# An antibody for the helical, acid-rich face of a DUF2267 domain-containing protein

The target is a DUF2267 domain-containing protein from Cyanobacterium. The surface in question is mostly helical and crowded with glutamates, with a few lysines and small nonpolar patches among them. That poses a chemical problem: a binder has to answer the negative charge and also find somewhere to bury nonpolar side chains. Everything below, structures and outcomes alike, is computed; none of it is measured in an assay.

Target sequence: MKLSEQIQDQEIRLNIAQDCVELMEAQVEAKTGVTGILFKTLYKGIKSISPNYAQKAIFGLIPPISQAINPLWDEGIEKGNPVTYLQSNPTLTANTILSVTDGRIQKTANKIIKVSYEKIRNSLQDEIEQVVPQLAEILGKYANK

Starting antibody, heavy chain (HC) and light chain (LC) variable domains: VH: EVQLQQSGPELVQPGASVKISCKTSGYTFTSSTMHWVKQSHGKSLEWIGGIRAGTGSTSYKQSFKDKATLTVDKSSSTAYMELNSLTSEDSAVYYCATRFSRYWGQGTLVTVSA VL: DILLTQSPAILSVSPGERVSFSCRASQSVDISLHWFQQRINGSPRLLIEYASRSLSGIPSRFSGSGSGTDFTLTINSVESEDIADYYCQQRNGYTATFGSGTKLEIK

Residues are numbered sequentially along each chain. In the starting model, HC covers the target helix that carries Glu22, Glu25 and Glu29, with HC Arg52 reaching Asp19 at one side. LC sits over Thr84, Gln87, Pro133 and Glu137. Each design below is compared with the parent sequence, meaning the best version so far.

## The LC CDR1 edge

The first design carries the mutation LC D30S, and its predicted effect is positive. In the parent sequence, LC Asp30 hydrogen-bonds to target Asn81 and Thr84. Ser30 rests against Thr84 and hydrogen-bonds to Gln87 instead. A small, neutral side chain may simply suit this edge better than a charged one. Contacts also shift elsewhere: HC Arg52 gains a hydrogen bond to the backbone of target Asn15, while HC Tyr103 gives up one to Glu29. LC Ser30 becomes part of the parent sequence.

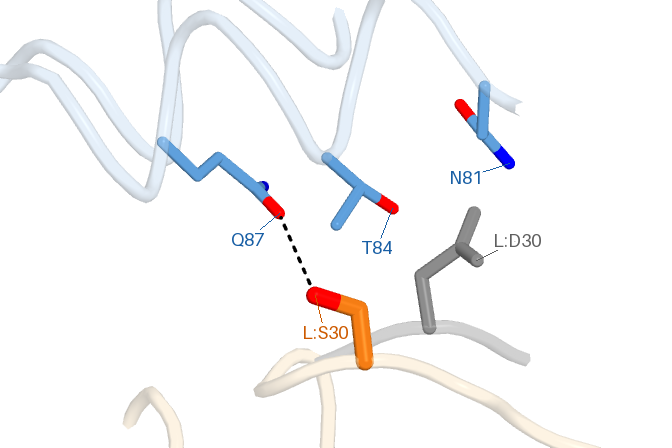
LC D30S, with the old side chain in gray, the new one in orange, and target residues Asn81, Thr84 and Gln87 in blue. Throughout, dashed lines are the polar contacts of just the one model drawn; a bond that most other predictions lack is treated as absent in the text.

## HC CDR3 and CDR1 over the glutamate helix

The next design makes the mutation HC Y103L, and predicted binding is weaker. HC Tyr103 has only a light contact with target Glu29, and Leu103 has no lasting one. The larger change is next door, where HC Arg99 no longer forms its salt bridges with Glu25 and Glu29. Leucine has neither an aromatic ring nor a polar group to offer Glu29, which may contribute. The parent sequence keeps Tyr103.

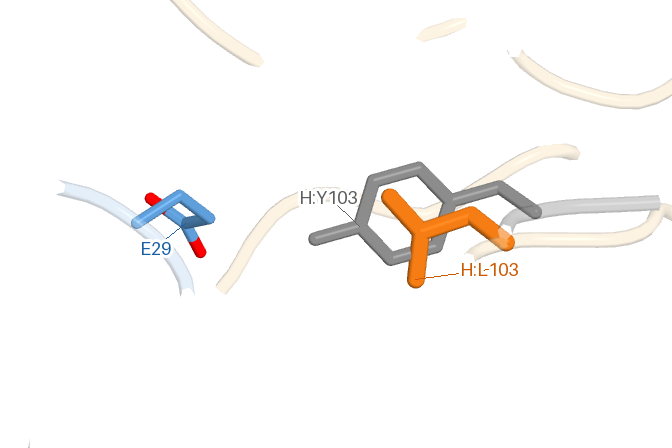
HC Y103L beside target residue Glu29.

In HC CDR1, the mutation T33D is predicted to be strongly deleterious. The backbone of HC Thr33 hydrogen-bonds to target Glu22. With Asp33 the model reaches no reliable placement, so there are no new contacts to interpret. The likely trouble is repulsion, since aspartate brings a negative charge up to a glutamate. Thr33 stays.

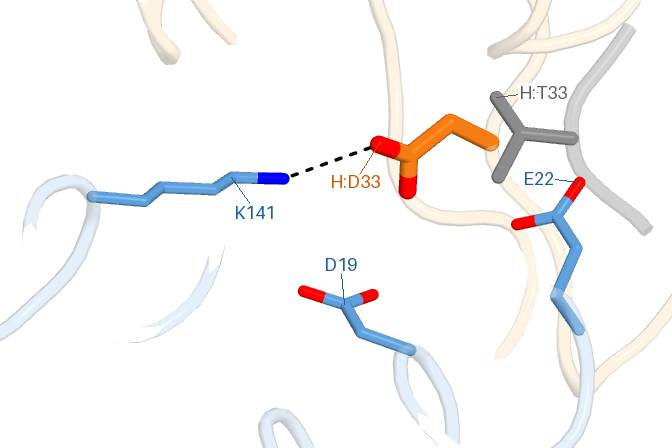
HC T33D, with target residues Asp19, Glu22 and Lys141.

## The CDR2 loops of both chains

In LC CDR2, the mutation S52T is predicted to be neutral. Neither serine nor threonine at LC position 52 has a lasting contact with the target, and the two side chains are alike in size and polarity, so a flat result is unsurprising. The parent sequence is unchanged.

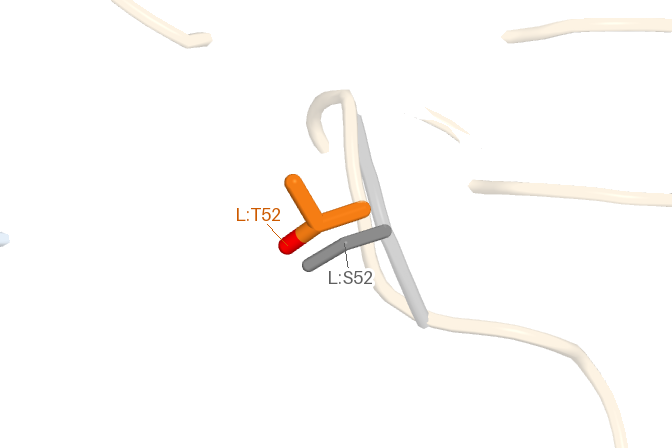
LC S52T, with no target residue close enough to be drawn.

The HC CDR2 mutation R52N brings a large predicted loss. HC Arg52 is a busy residue: it forms a salt bridge with target Asp19, hydrogen-bonds to Gln18, Tyr142 and the backbone of Asn15, and lies along Gln18, all despite having the like-charged Lys141 nearby. The Asn52 version yields no dependable pose. Asparagine is shorter and uncharged, so it cannot replace the salt bridge, which plausibly accounts for much of the loss. Arg52 remains.

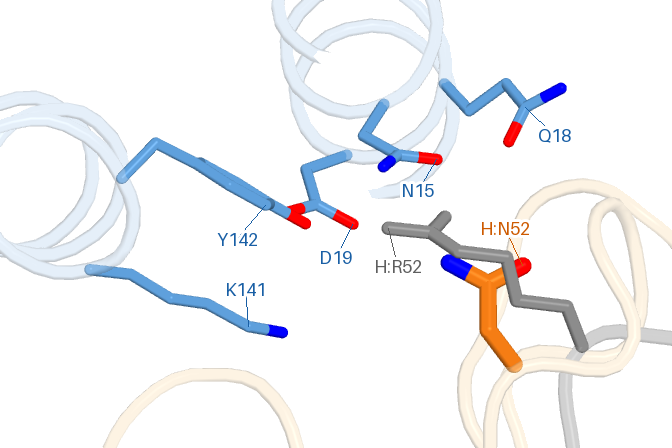
HC R52N laid onto the earlier design's pose, with target residues Asn15, Gln18, Asp19, Lys141 and Tyr142.

## LC CDR1 and the tip of HC CDR3

Two LC CDR1 mutations, S30Q and S32K, are made together, and predicted binding is much weaker. In the parent sequence, LC Ser30 touches target Thr84 and hydrogen-bonds to Gln87, while LC Ser32 hydrogen-bonds to Glu137. The double mutant has no trustworthy pose. Charge alone does not explain this, because a lysine near Glu137 might be expected to help; two longer side chains may be too bulky here. The pair cannot be separated, and both serines stay.

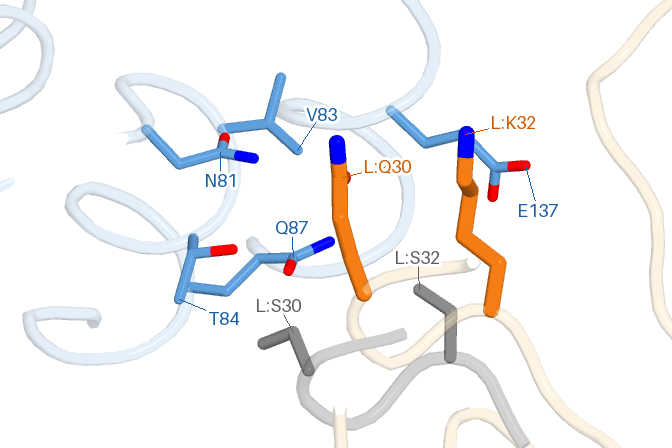
LC S30Q and S32K, with target residues Asn81, Val83, Thr84, Gln87 and Glu137.

Another paired design joins T98P and R102S in HC CDR3, and together they are predicted to impair binding severely. HC Thr98 makes slight contact with target Glu22, and HC Arg102 hydrogen-bonds to Gln27. No clear pose emerges for the variant. Proline restricts the backbone and serine is much shorter than arginine, so either change could be responsible. Neither is carried forward.

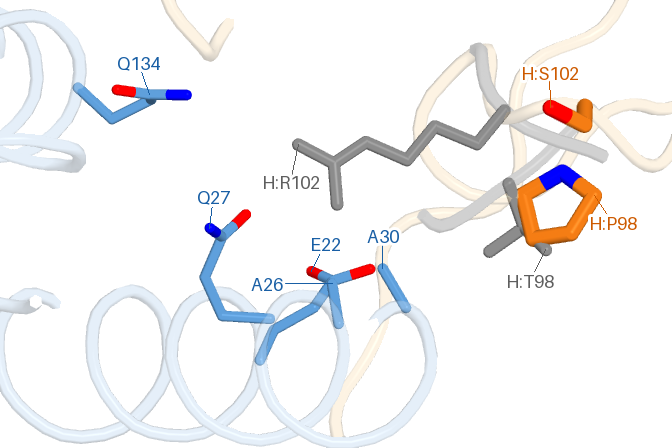
HC T98P and R102S laid onto the earlier design's pose, with target residues Glu22, Ala26, Gln27, Ala30 and Gln134.

With the mutation HC F100R, the predicted loss is again large. HC Phe100 lies against target Glu22, Leu23 and Ala26, and the model cannot place Arg100 with any confidence. A positive charge might have been welcome near Glu22, but it seems a poor substitute for an aromatic ring beside Leu23 and Ala26. The parent sequence retains Phe100.

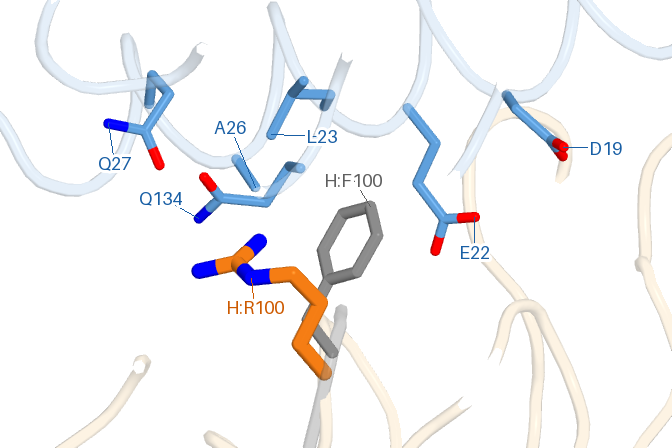
HC F100R laid onto the earlier design's pose, with target residues Asp19, Glu22, Leu23, Ala26, Gln27 and Gln134.

The mutations R99D and F100N change two neighbors in HC CDR3 at once, and the predicted effect is strongly negative. HC Arg99 contacts target Glu22 and forms salt bridges with Glu25 and Glu29; HC Phe100 covers Glu22, Leu23 and Ala26. Again, the new side chains have no reliable position. Aspartate would set negative against negative, and asparagine gives up the aromatic surface, though this design cannot show how the loss divides. Both original residues stay.

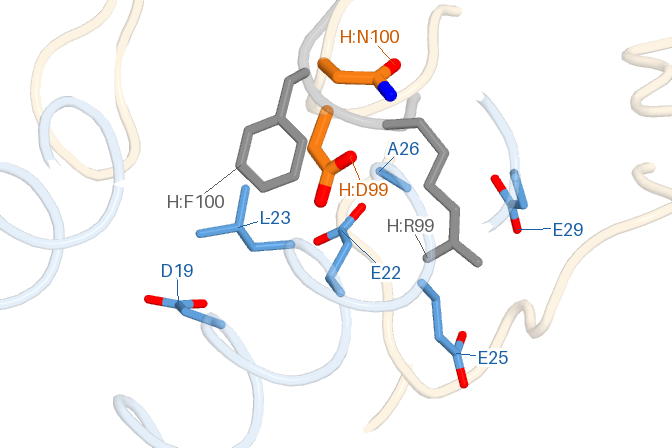
HC R99D and F100N laid onto the earlier design's pose, with target residues Asp19, Glu22, Leu23, Glu25, Ala26 and Glu29.

One design spans both chains, with HC R99F and LC S30E, and it is predicted to be highly deleterious. Here a pose does form. HC Phe99 sits against target Glu22 and Ala26, with its backbone hydrogen-bonded to Glu22, but the salt bridges to Glu25 and Glu29 are gone. LC Glu30 still touches Thr84 and now hydrogen-bonds to Ser88 instead of Gln87, while LC Ser32 loses its hydrogen bond to Glu137. Phenylalanine's side chain has nothing polar to offer the glutamates, a probable weakness, but the share owed to LC Glu30 is unknown. The parent sequence stands.

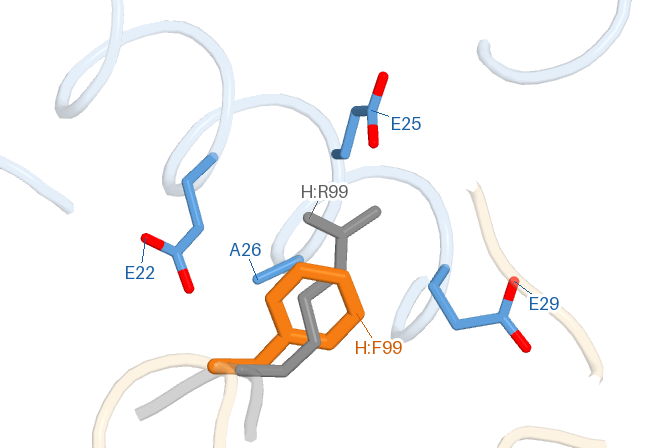
The HC R99F site, with target residues Glu22, Glu25, Ala26 and Glu29.

## HC CDR2 revisited

A different replacement for the same arginine, HC R52Y, also gives a much weaker predicted interaction. Tyr52 keeps contact with target Gln18 but loses the salt bridge to Asp19 and the hydrogen bonds that Arg52 makes. The whole pose shifts, and LC Ser30 comes away from Thr84. A neutral ring, however large, cannot supply the missing positive charge, which is the likeliest reason. Arg52 is kept.

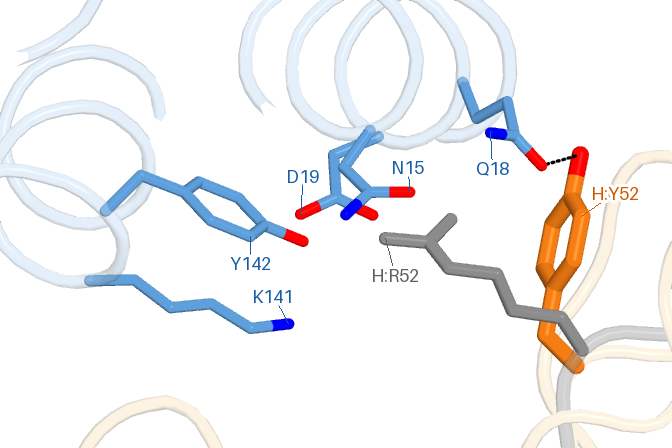
HC R52Y, with target residues Asn15, Gln18, Asp19, Lys141 and Tyr142.

## Where HC CDR1 meets HC CDR3

The mutation HC R99Y, tested alone, leaves predicted binding about the same. Tyr99 gives up arginine's salt bridges to target Glu25 and Glu29. In return it lies against Glu22, Glu25 and Ala26, hydrogen-bonds to Glu25, and forms a backbone hydrogen bond to Glu22. Aromatic contact plus a polar group appears to be a fair exchange for charge. With no clear change, the parent sequence keeps Arg99.

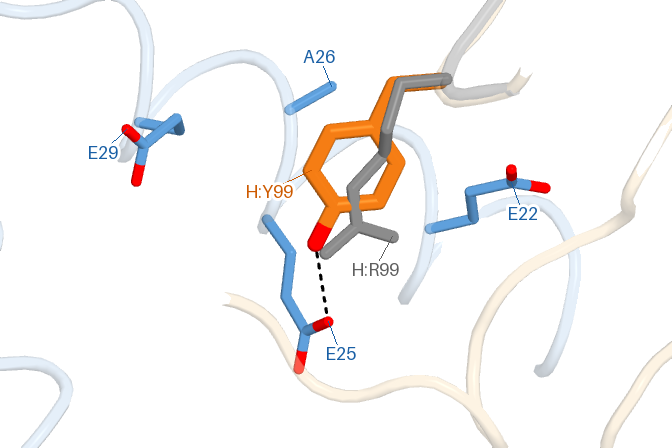
HC R99Y, with target residues Glu22, Glu25, Ala26 and Glu29.

HC S32A and HC R99Y come next as a pair, and the design is predicted to improve binding. Tyr99 makes the same contacts as it does alone. Ala32 rests against target Glu22, which Ser32 only grazes in the parent sequence, and HC Val2 and Tyr103 both settle against Glu29. Since R99Y alone is neutral, the gain appears to depend on adding Ala32, perhaps because a small nonpolar side chain fits well here. S32A by itself is untested. Both mutations enter the parent sequence.

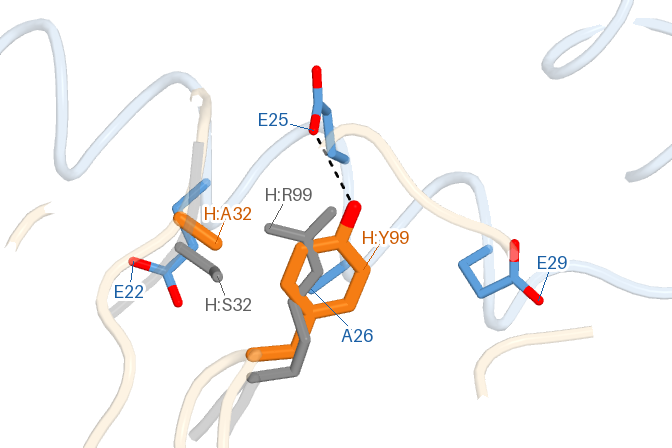
HC S32A and R99Y, with target residues Glu22, Glu25, Ala26 and Glu29.

At the neighboring position, the mutation HC S31F carries a large predicted loss. HC Ser31 hydrogen-bonds to target Glu25. Phe31 lies against Val21 and Glu25 without that bond, and new hydrogen bonds from HC Thr28 to Glu25 and from HC Arg102 to the backbone of Ala26 do not make up for it. A bulky, nonpolar ring is probably a bad match for a spot where a small polar group meets a glutamate. Ser31 stays.

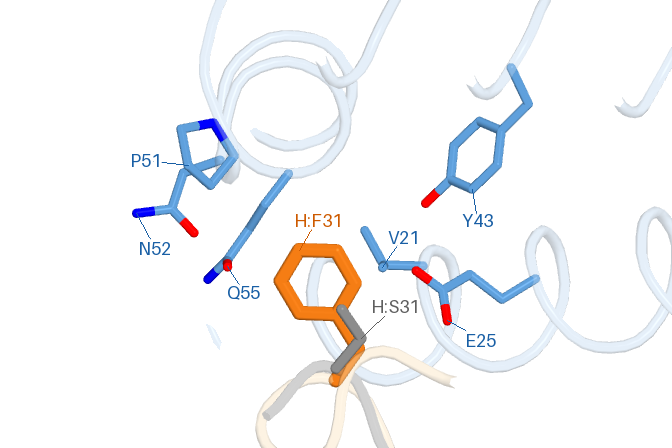
HC S31F, with target residues Val21, Glu25, Tyr43, Pro51, Asn52 and Gln55.

The mutation HC F100P is likewise predicted to impair binding greatly. In this parent sequence, HC Phe100 covers target Glu22 and Leu23; for Pro100 the model offers no secure pose. Proline is smaller and not aromatic, so it probably cannot fill the same space. Phe100 is retained.

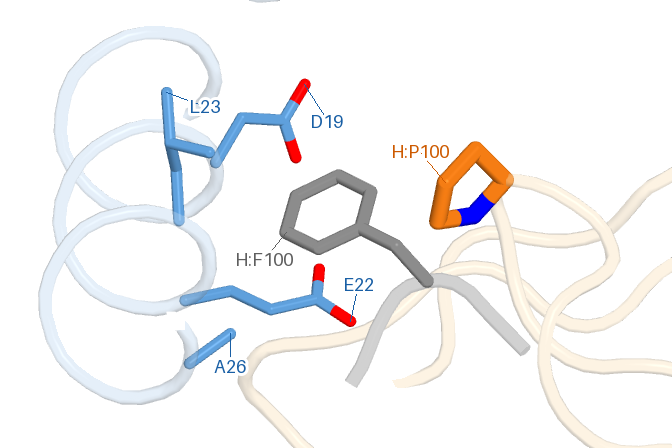
HC F100P, with target residues Asp19, Glu22, Leu23 and Ala26.

## The resulting antibody

The best design overall combines LC D30S, HC S32A and HC R99Y. Its predicted gain over the starting antibody is large, and its modelled interface is confident.

Final sequence: VH: EVQLQQSGPELVQPGASVKISCKTSGYTFTSATMHWVKQSHGKSLEWIGGIRAGTGSTSYKQSFKDKATLTVDKSSSTAYMELNSLTSEDSAVYYCATYFSRYWGQGTLVTVSA VL: DILLTQSPAILSVSPGERVSFSCRASQSVSISLHWFQQRINGSPRLLIEYASRSLSGIPSRFSGSGSGTDFTLTINSVESEDIADYYCQQRNGYTATFGSGTKLEIK

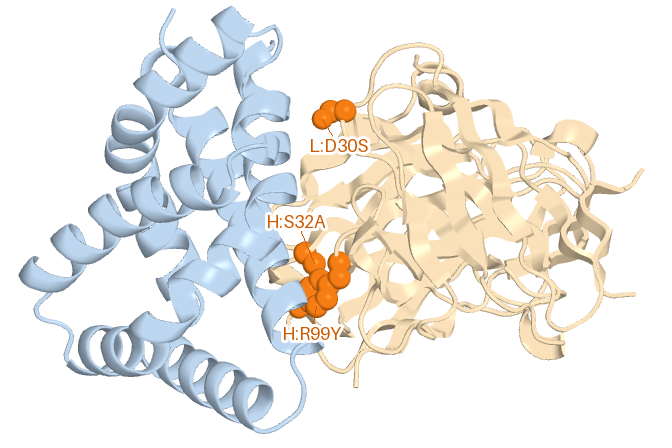
The whole final complex, with the target in pale blue, the binder in pale orange, and the side chains that differ from the start as orange spheres.

## What this target wants from a binder

The predictions favor a heavy chain that answers the acidic helix with well-placed polarity and one firm positive charge. That charge belongs at HC position 52, where arginine meets Asp19 and neither asparagine nor tyrosine is an adequate substitute. HC position 100 calls for phenylalanine against Glu22 and Leu23; arginine and proline both fail there in the predictions.

HC position 99 is more flexible. Arginine and tyrosine are predicted to be equivalent, and tyrosine does better once alanine is at position 32. Phenylalanine and aspartate look unpromising at 99, though each was tried only alongside another mutation. HC position 31 favors a small polar residue over a large ring, position 103 favors tyrosine over leucine, and position 33 should not carry an aspartate facing Glu22.

On the light chain, serine at position 30 is favored over aspartate. Glutamine and glutamate there appear only in losing pairs, so the case against them is suggestive, as is the case for keeping Ser32 near Glu137. LC position 52 makes no contact and tolerates a conservative change. Above all, the predictions advise against adding negative charge near the glutamates or giving up the Arg52 and Phe100 anchors.